The target is a zinc finger CHC2-type domain-containing protein from Burkholderiales.

Target sequence: MRPRAVLHRSATPLARERLPDAQDYFNRELDTLHGRGPWRSALCPFHTERTPSLRVHVETGAFRCMACGAHGGDLIAFHMQRRNVDFKTACIALGCWTGGRRHA

Starting minibinder: FDFKKIIKILLKLYKFLKKNPKSEELLEEFQEKMDELYDFLYKNYPYYDYYYYDENGKKELRKFYRMIRKFEKLYLRIKRSQ

Co-folded model of the target and the binder:
């Protein structure tokens, strides 16, 4: 299986190595992370709840909410949904956009 | 990693949870198996949130995600019964 070239072409201005540490990012954006191992639990920011149902991967930035179904495979996807912004805006905010002014 | 084996384990865990819906251990085991499904999803379909795949990949993603959501809804049903 192969992604389409729209976002995966070598000319795409994206440097994933510049993404922030996922655990540091989640500690800033979420309430207390619970548990051990790579997947942790937290209160979901995408719906109202009192019992943690969000699972986040502190190495990859992947996330899913078992209650509301919000999900994504990295910090870019999380930021897009958390802040309701498009891909480029999220990449600029996270510091991984390489093709414009104000990256990093 | 064997997707079918994880699905069978989740089905067994669901049956046990129906009998013991307040079991924190069984709920945690169910959640951990769901973590494994998402690990598999992201390993085999990296960046699917904003990248496009060919038609075969799109079909597999829809089928895989549909299966994952079925188990998440089962988990939610049990959690709400408490």
């Amino acid at each position: 299986m192969r992604p389409r070239a729209v976002l995966h072409r070598s000319a795409t201005p994206l440097a994933r190595e510049r993404l922030p540490d996922a655990q540091d990012y989640f500690n800033r954006e979420l309430d207390t992370l619970h548990g051990r191992g790579p997947w942790r639990s937290a209160l979901c920011p995408f719906h109202t709840e009192r019992t943690p149902s969000l699972r986040v991967h502190v190495e990859t930035g992947a996330f899913r909410c078992m209650a509301c179904g919000a999900h994504g495979g990295d910090l870019i996807a999380f930021h897009m949904q958390r802040r309701n912004v498009d891909f480029k805006t999220a990449c600029i905010a996270l510091g991984c956009w390489t093709g414009g002014r104000r990256h990093a | 990693f064997d997707f079918k084996k994880i699905i069978k384990i989740l089905l067994k865990l669901y049956k046990f949870l129906k009998k013991n819906p307040k079991s924190e251990e069984l709920l945690e085991e169910f959640q951990e198996k769901m973590d494994e499904l998402y690990d598999f999803l992201y390993k085999n379909y990296p960046y699917y949130d904003y990248y496009y795949y060919d038609e075969n990949g799109k079909k597999e993603l829809r089928k895989f995600y549909r299966m994952i959501r079925k188990f998440e809804k089962l988990y939610l049903r049990i959690k709400r019964s408490q």

All structures and outcomes here come from computer predictions of the interface, not from measurements.

The first design carries N44H+Y48F+Y53D, and predicted binding is essentially unchanged. Binder Tyr48 had packed against target His71, Tyr53 against target Pro3, and Asn44 had grazed target Met1. None of the replacements keeps a steady contact, which suggests these interactions count for little. The binder shifts, and the starting sequence remains the best design so far.

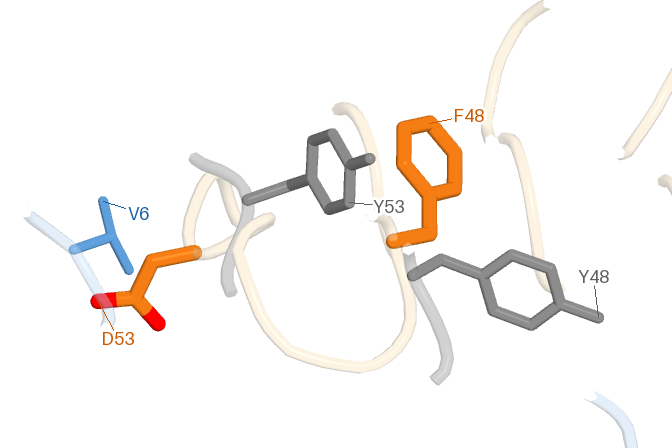
Y53D and Y48F near target Val6, with the old binder laid onto the new pose; old side chains are gray, new ones orange and target residues blue. Only one of the repeated predictions is pictured each time, with dashes for its possible hydrogen bonds; the description keeps to bonds found in a majority of the models.

With Y45H+Y50F+L76M, predicted binding improves. In binder helix 4, Leu76 had touched target Ala67, while the longer, more flexible Met76 lies against target Thr51, Ser53 and Met66. Position 45 loses its contact with target Met1. Phe50 gives up both the tyrosine's hydrogen bonds to target Arg16 and Asp74 and its packing against Asp74, Ile76 and Phe87.

As the pose shifts, binder Tyr42 trades hydrogen bonds to the target backbone for packing against target His71, and binder Arg80 reaches target Thr51. A better fit along helix 4 may outweigh the losses, though no single mutation can take the credit. All three are carried forward in the best design so far.

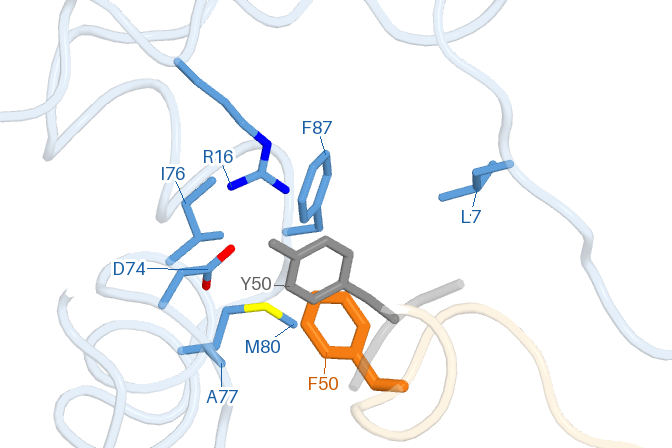
Y50F, with target residues including Arg16, Asp74, Ile76 and Phe87.

Y38K+Y47F+Y53L sharply reduces predicted binding. Tyr38, in binder helix 2, had packed against target Trp39, Arg55 and Arg64, a good setting for an aromatic ring. Lys38 still touches Trp39 and Arg64, but lacks that flat face and brings a positive charge close to Arg55. This is the likeliest problem, since Phe47 gains a contact with target His71 and position 53 loses only a faint one. The mutations are dropped.

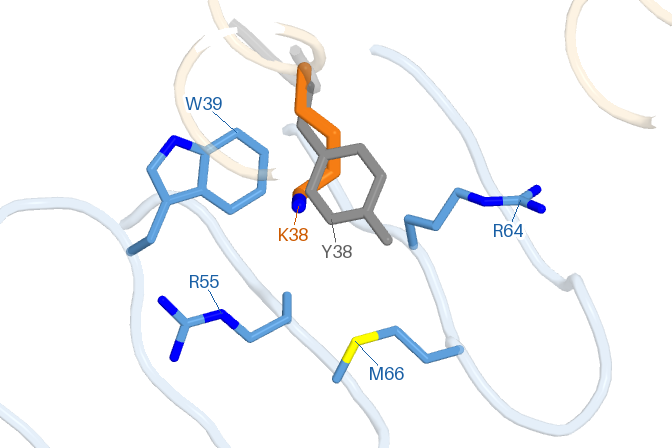
Y38K, with target Trp39, Arg55, Arg64 and Met66.

D49G leaves predicted binding about where it was. Asp49, in binder helix 3, touched the target in the starting pose but has no steady contact in the current one, and neither does glycine. The aspartate stays.

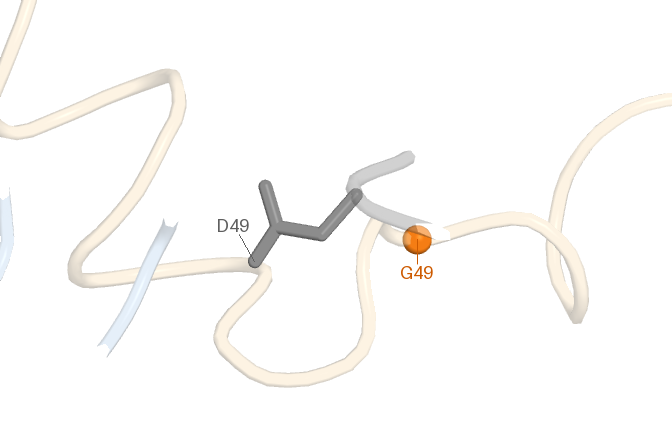
D49G, with the old binder laid onto the new pose and no target residue close enough to draw.

Predicted binding is also unchanged by Y51F, which removes a hydroxyl from helix 3. Neither ring holds a steady contact with the target. A salt bridge appears elsewhere, between binder Glu28 and target Arg36, but brings no clear benefit, and Tyr51 is retained.

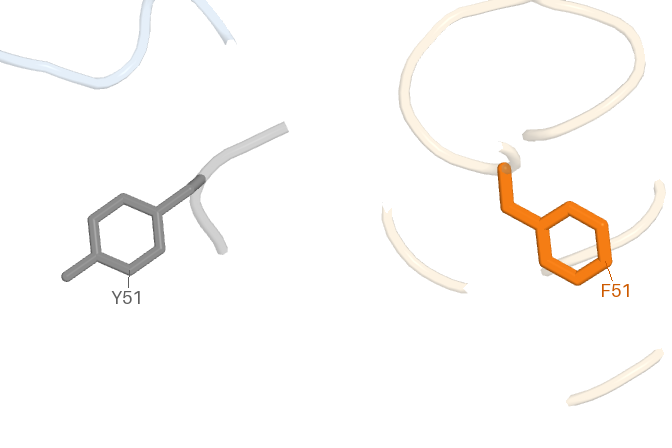
Y51F, with the old binder laid onto the new pose and no target residue in range.

For Y42V+Y53L+K79S, predicted binding is greatly reduced, and the binder can no longer be placed on the target with confidence. Tyr42, in helix 2, had covered target Ala62, His71, Gly72 and Gly73. Such small residues let a broad ring lie close to the backbone, and short, branched valine probably cannot span the same surface. Binder Tyr53 and Lys79 had only grazed the target, making position 42 the main suspect, but without a reliable pose that is uncertain. The design is discarded.

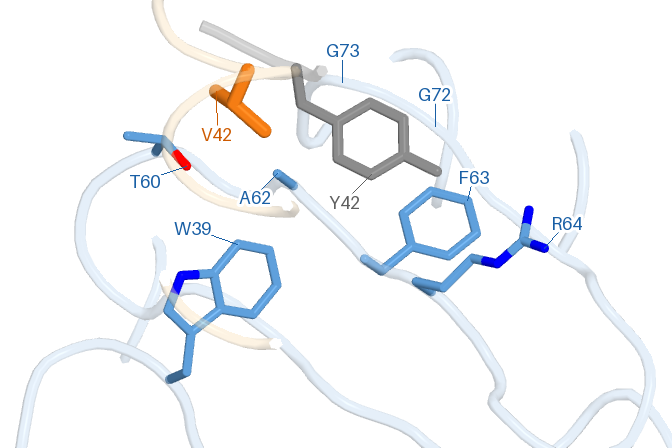
Y42V, with the variant laid onto the earlier pose near target Ala62, Phe63, Arg64, Gly72 and Gly73.

On its own, Y53F makes no real difference to predicted binding. The tyrosine in this binder loop just brushes target Arg4, and phenylalanine has no steady contact. The hydroxyl appears dispensable, but the best design so far stays as it is.

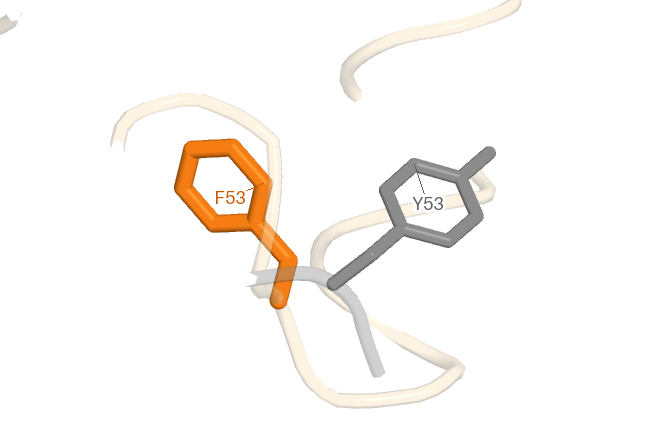
Y53F, with the old binder laid onto the new pose and no target residue nearby.

Predicted binding holds level with K79R. Lysine and arginine both offer a long, positively charged side chain on helix 4, and each makes only glancing contact with target Thr51. The swap is not kept.

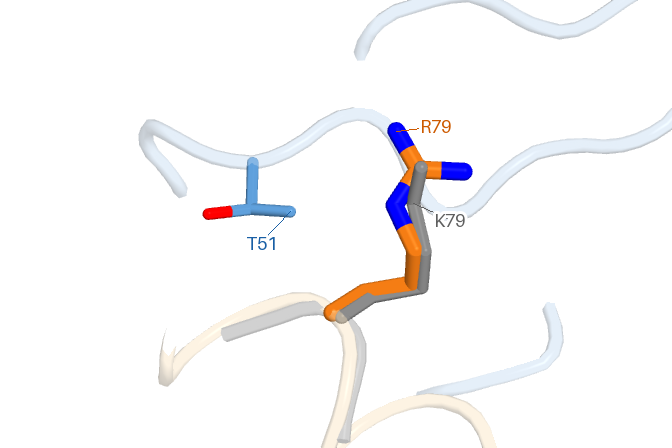
K79R beside target Thr51.

Y42E+E72Q+M76F brings a large reduction in predicted binding. The binder adopts a different pose, in which Glu42 forms salt bridges with target Arg55 and Arg64 but no longer covers His71, Gly72 and Gly73. In helix 4, neutral Gln72 loses the glutamate's salt bridge to target Arg64 and hydrogen bonds to the backbone of target Ser53. Phe76 leaves target Met66 for His34, Ser41, Thr51 and Pro52. The new interactions apparently do not make up for the old arrangement, and none of the mutations is adopted.

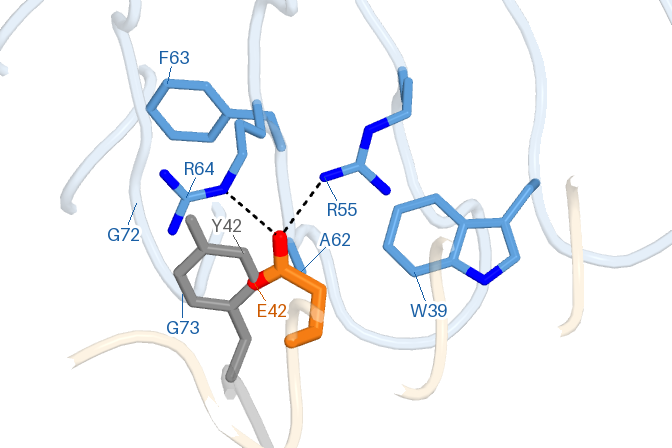
Y42E, with target residues including Trp39, Arg55, Ala62 and Arg64.

Predicted binding falls steeply with Y42F+Y52G+E72Y. Phe42 still covers target Ala62, Gly72 and Gly73 but loses His71, while Gly52 gives up packing against target Arg4. Binder Tyr72 keeps the contact with target Met66, yet cannot replace the glutamate's salt bridge to Arg64. In the shifted pose, binder Asp35 pairs with that arginine instead, and Met76 leaves target Met66. The lost charge at position 72 is a plausible cause, although the altered ring at 42 may share the blame. The design is set aside.

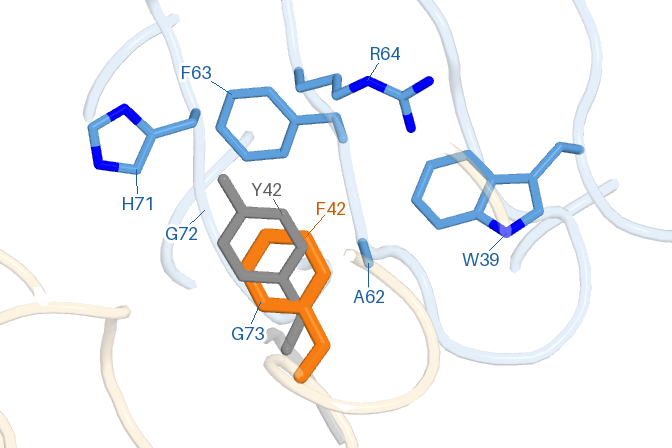
Y42F, with target residues including Ala62, His71, Gly72 and Gly73.

Y38M+Y51N+E72S also reduces predicted binding substantially. Met38 packs against target Trp39 and Arg64 but misses Arg55, and position 51 has no steady contact before or after. Ser72 still touches target Met66 without forming the salt bridge to Arg64. Again the pose shifts and binder Asp35 picks up that arginine, while Tyr42 loses target His71. This suggests that an acid on helix 2 is no substitute for Glu72, though the missing ring at 38 could matter as much. These mutations are not kept.

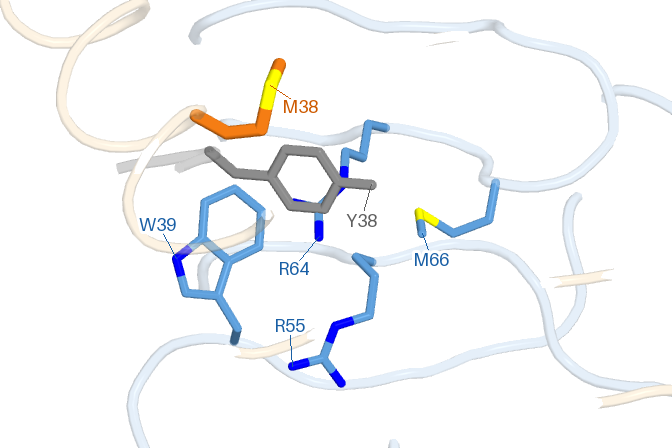
Y38M, with target Trp39, Arg55, Arg64 and Met66.

With Y47H, predicted binding is effectively unchanged. Tyr47, in helix 3, had no steady contact, whereas histidine packs against target Arg16 and hydrogen bonds to it. An exposed hydrogen bond may gain little over the water it displaces, which could explain the result. Tyr47 remains.

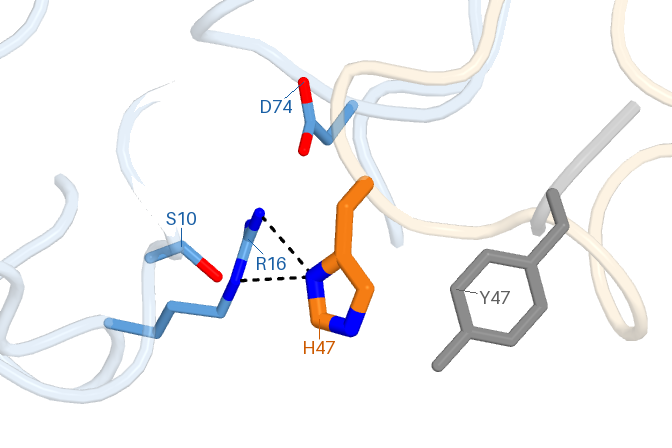
Y47H near target Ser10, Arg16 and Asp74, with the old binder laid onto the new pose.

N44V+Y52P+D54S has no clear effect on predicted binding. The binder's loop positions 44 and 54 have no steady target contact in either form. Pro52, in helix 3, loses the tyrosine's packing against target Arg4, so that contact seems expendable and probably did not drive the earlier drop involving Y52G. The best design so far is unaltered.

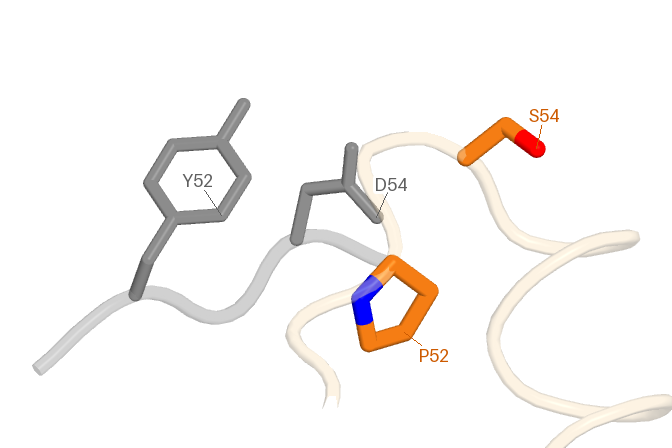
Y52P and D54S, with the old binder laid onto the new pose and no target residue close enough to show.

P46G improves predicted binding. Neither proline nor glycine at this position in helix 3 makes a steady target contact, so the effect looks indirect. The pose shifts, and the neighboring binder His45 now packs against target Arg16 and hydrogen bonds to it. Replacing rigid proline with flexible glycine may let the backbone settle into a better fit. Since His47 reached the same arginine without a gain, the hydrogen bond alone may not be the explanation. Gly46 joins the best design so far.

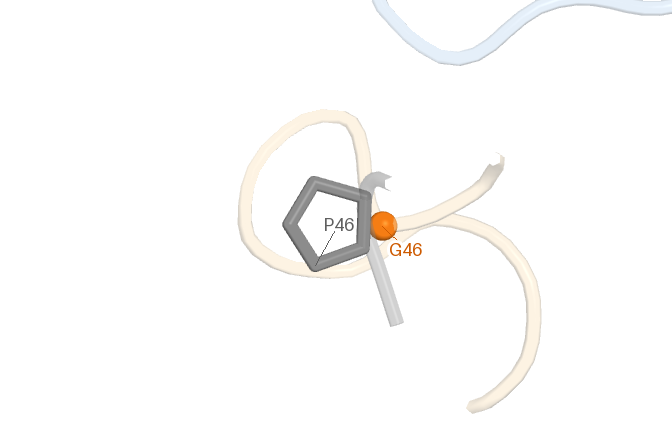
P46G, with no target residue close enough to draw.

Under Y42F+Y47K+Y48T, predicted binding is much reduced. Tyr42 had been packing against target Ala62, Arg64 and His71; Phe42 keeps Ala62 but moves onto Gly72 and Gly73. Lys47 brings a positive side chain to the edge of target Arg16, and position 48 has no steady contact either way. The binder shifts, gaining contacts from its first helix but losing the hold of His45 on Arg16. Both designs with Phe42 lose target His71, hinting that the tyrosine hydroxyl helps seat the ring, though neither isolates it. The mutations are left out.

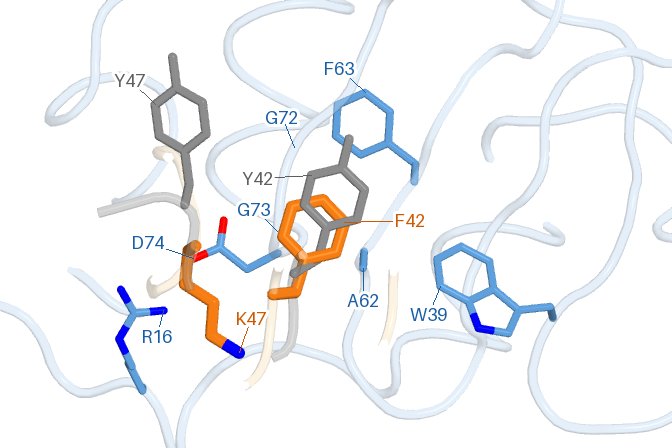
Y42F and Y47K, with target residues including Arg16, Ala62, Gly72 and Gly73.

Y38M+D39S+Y48T lowers predicted binding by a wide margin. Met38 once more misses target Arg55. Binder Ser39 preserves the aspartate's hydrogen bond to target Trp39, though not its charge, and Thr48 makes no steady contact. The pose shifts, and binder His45 loses its hydrogen bond to target Arg16. With Glu72 intact here, the result adds to the case for a ring at position 38, although the other two mutations cannot be cleared. This design is not taken forward.

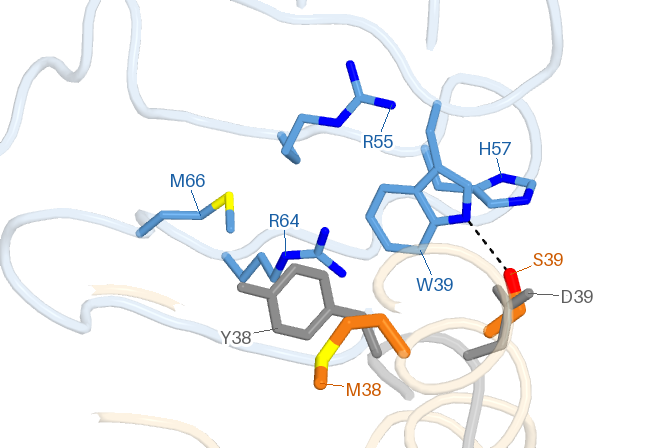
Y38M and D39S, with target residues including Trp39, Arg55 and Arg64.

The best design overall carries Y45H+P46G+Y50F+L76M. Its predicted binding is greatly improved over the start, and its interface is modelled with confidence.

Final sequence: FDFKKIIKILLKLYKFLKKNPKSEELLEEFQEKMDELYDFLYKNHGYYDFYYYDENGKKELRKFYRMIRKFEKLYMRIKRSQ

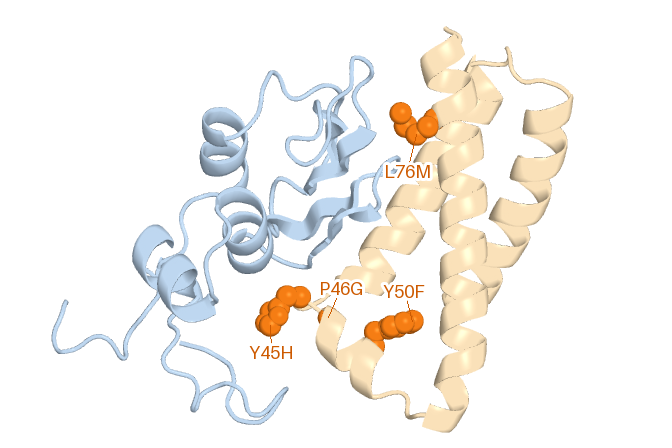
The final complex, with the target in pale blue, the binder in pale orange and side chains that differ from the start as orange spheres.

The predictions favor a binder that lays two helices across the target's strands. On helix 2, they favor tyrosine at 38, against target Trp39, Arg55 and Arg64, and tyrosine at 42, against target Ala62, Arg64 and His71. Acids flank these rings, with binder Asp35 pairing with target Arg55 and Asp39 hydrogen bonding to target Trp39. On helix 4, they favor glutamate at 72 to meet target Arg64, with binder Tyr75 and a flexible methionine at 76 packing against target Met66. Between these helices, glycine at 46 is preferred to proline, with His45 reaching target Arg16.

The changes to avoid are replacing either key tyrosine, even with phenylalanine at 42, putting a positive charge at 38, and removing the acid at 72. Every design that made one of these changes has much weaker predicted binding, although each also carried other mutations. The single substitutions tried at binder positions 47, 49, 51, 53 and 79 make little predicted difference, even when they add a contact.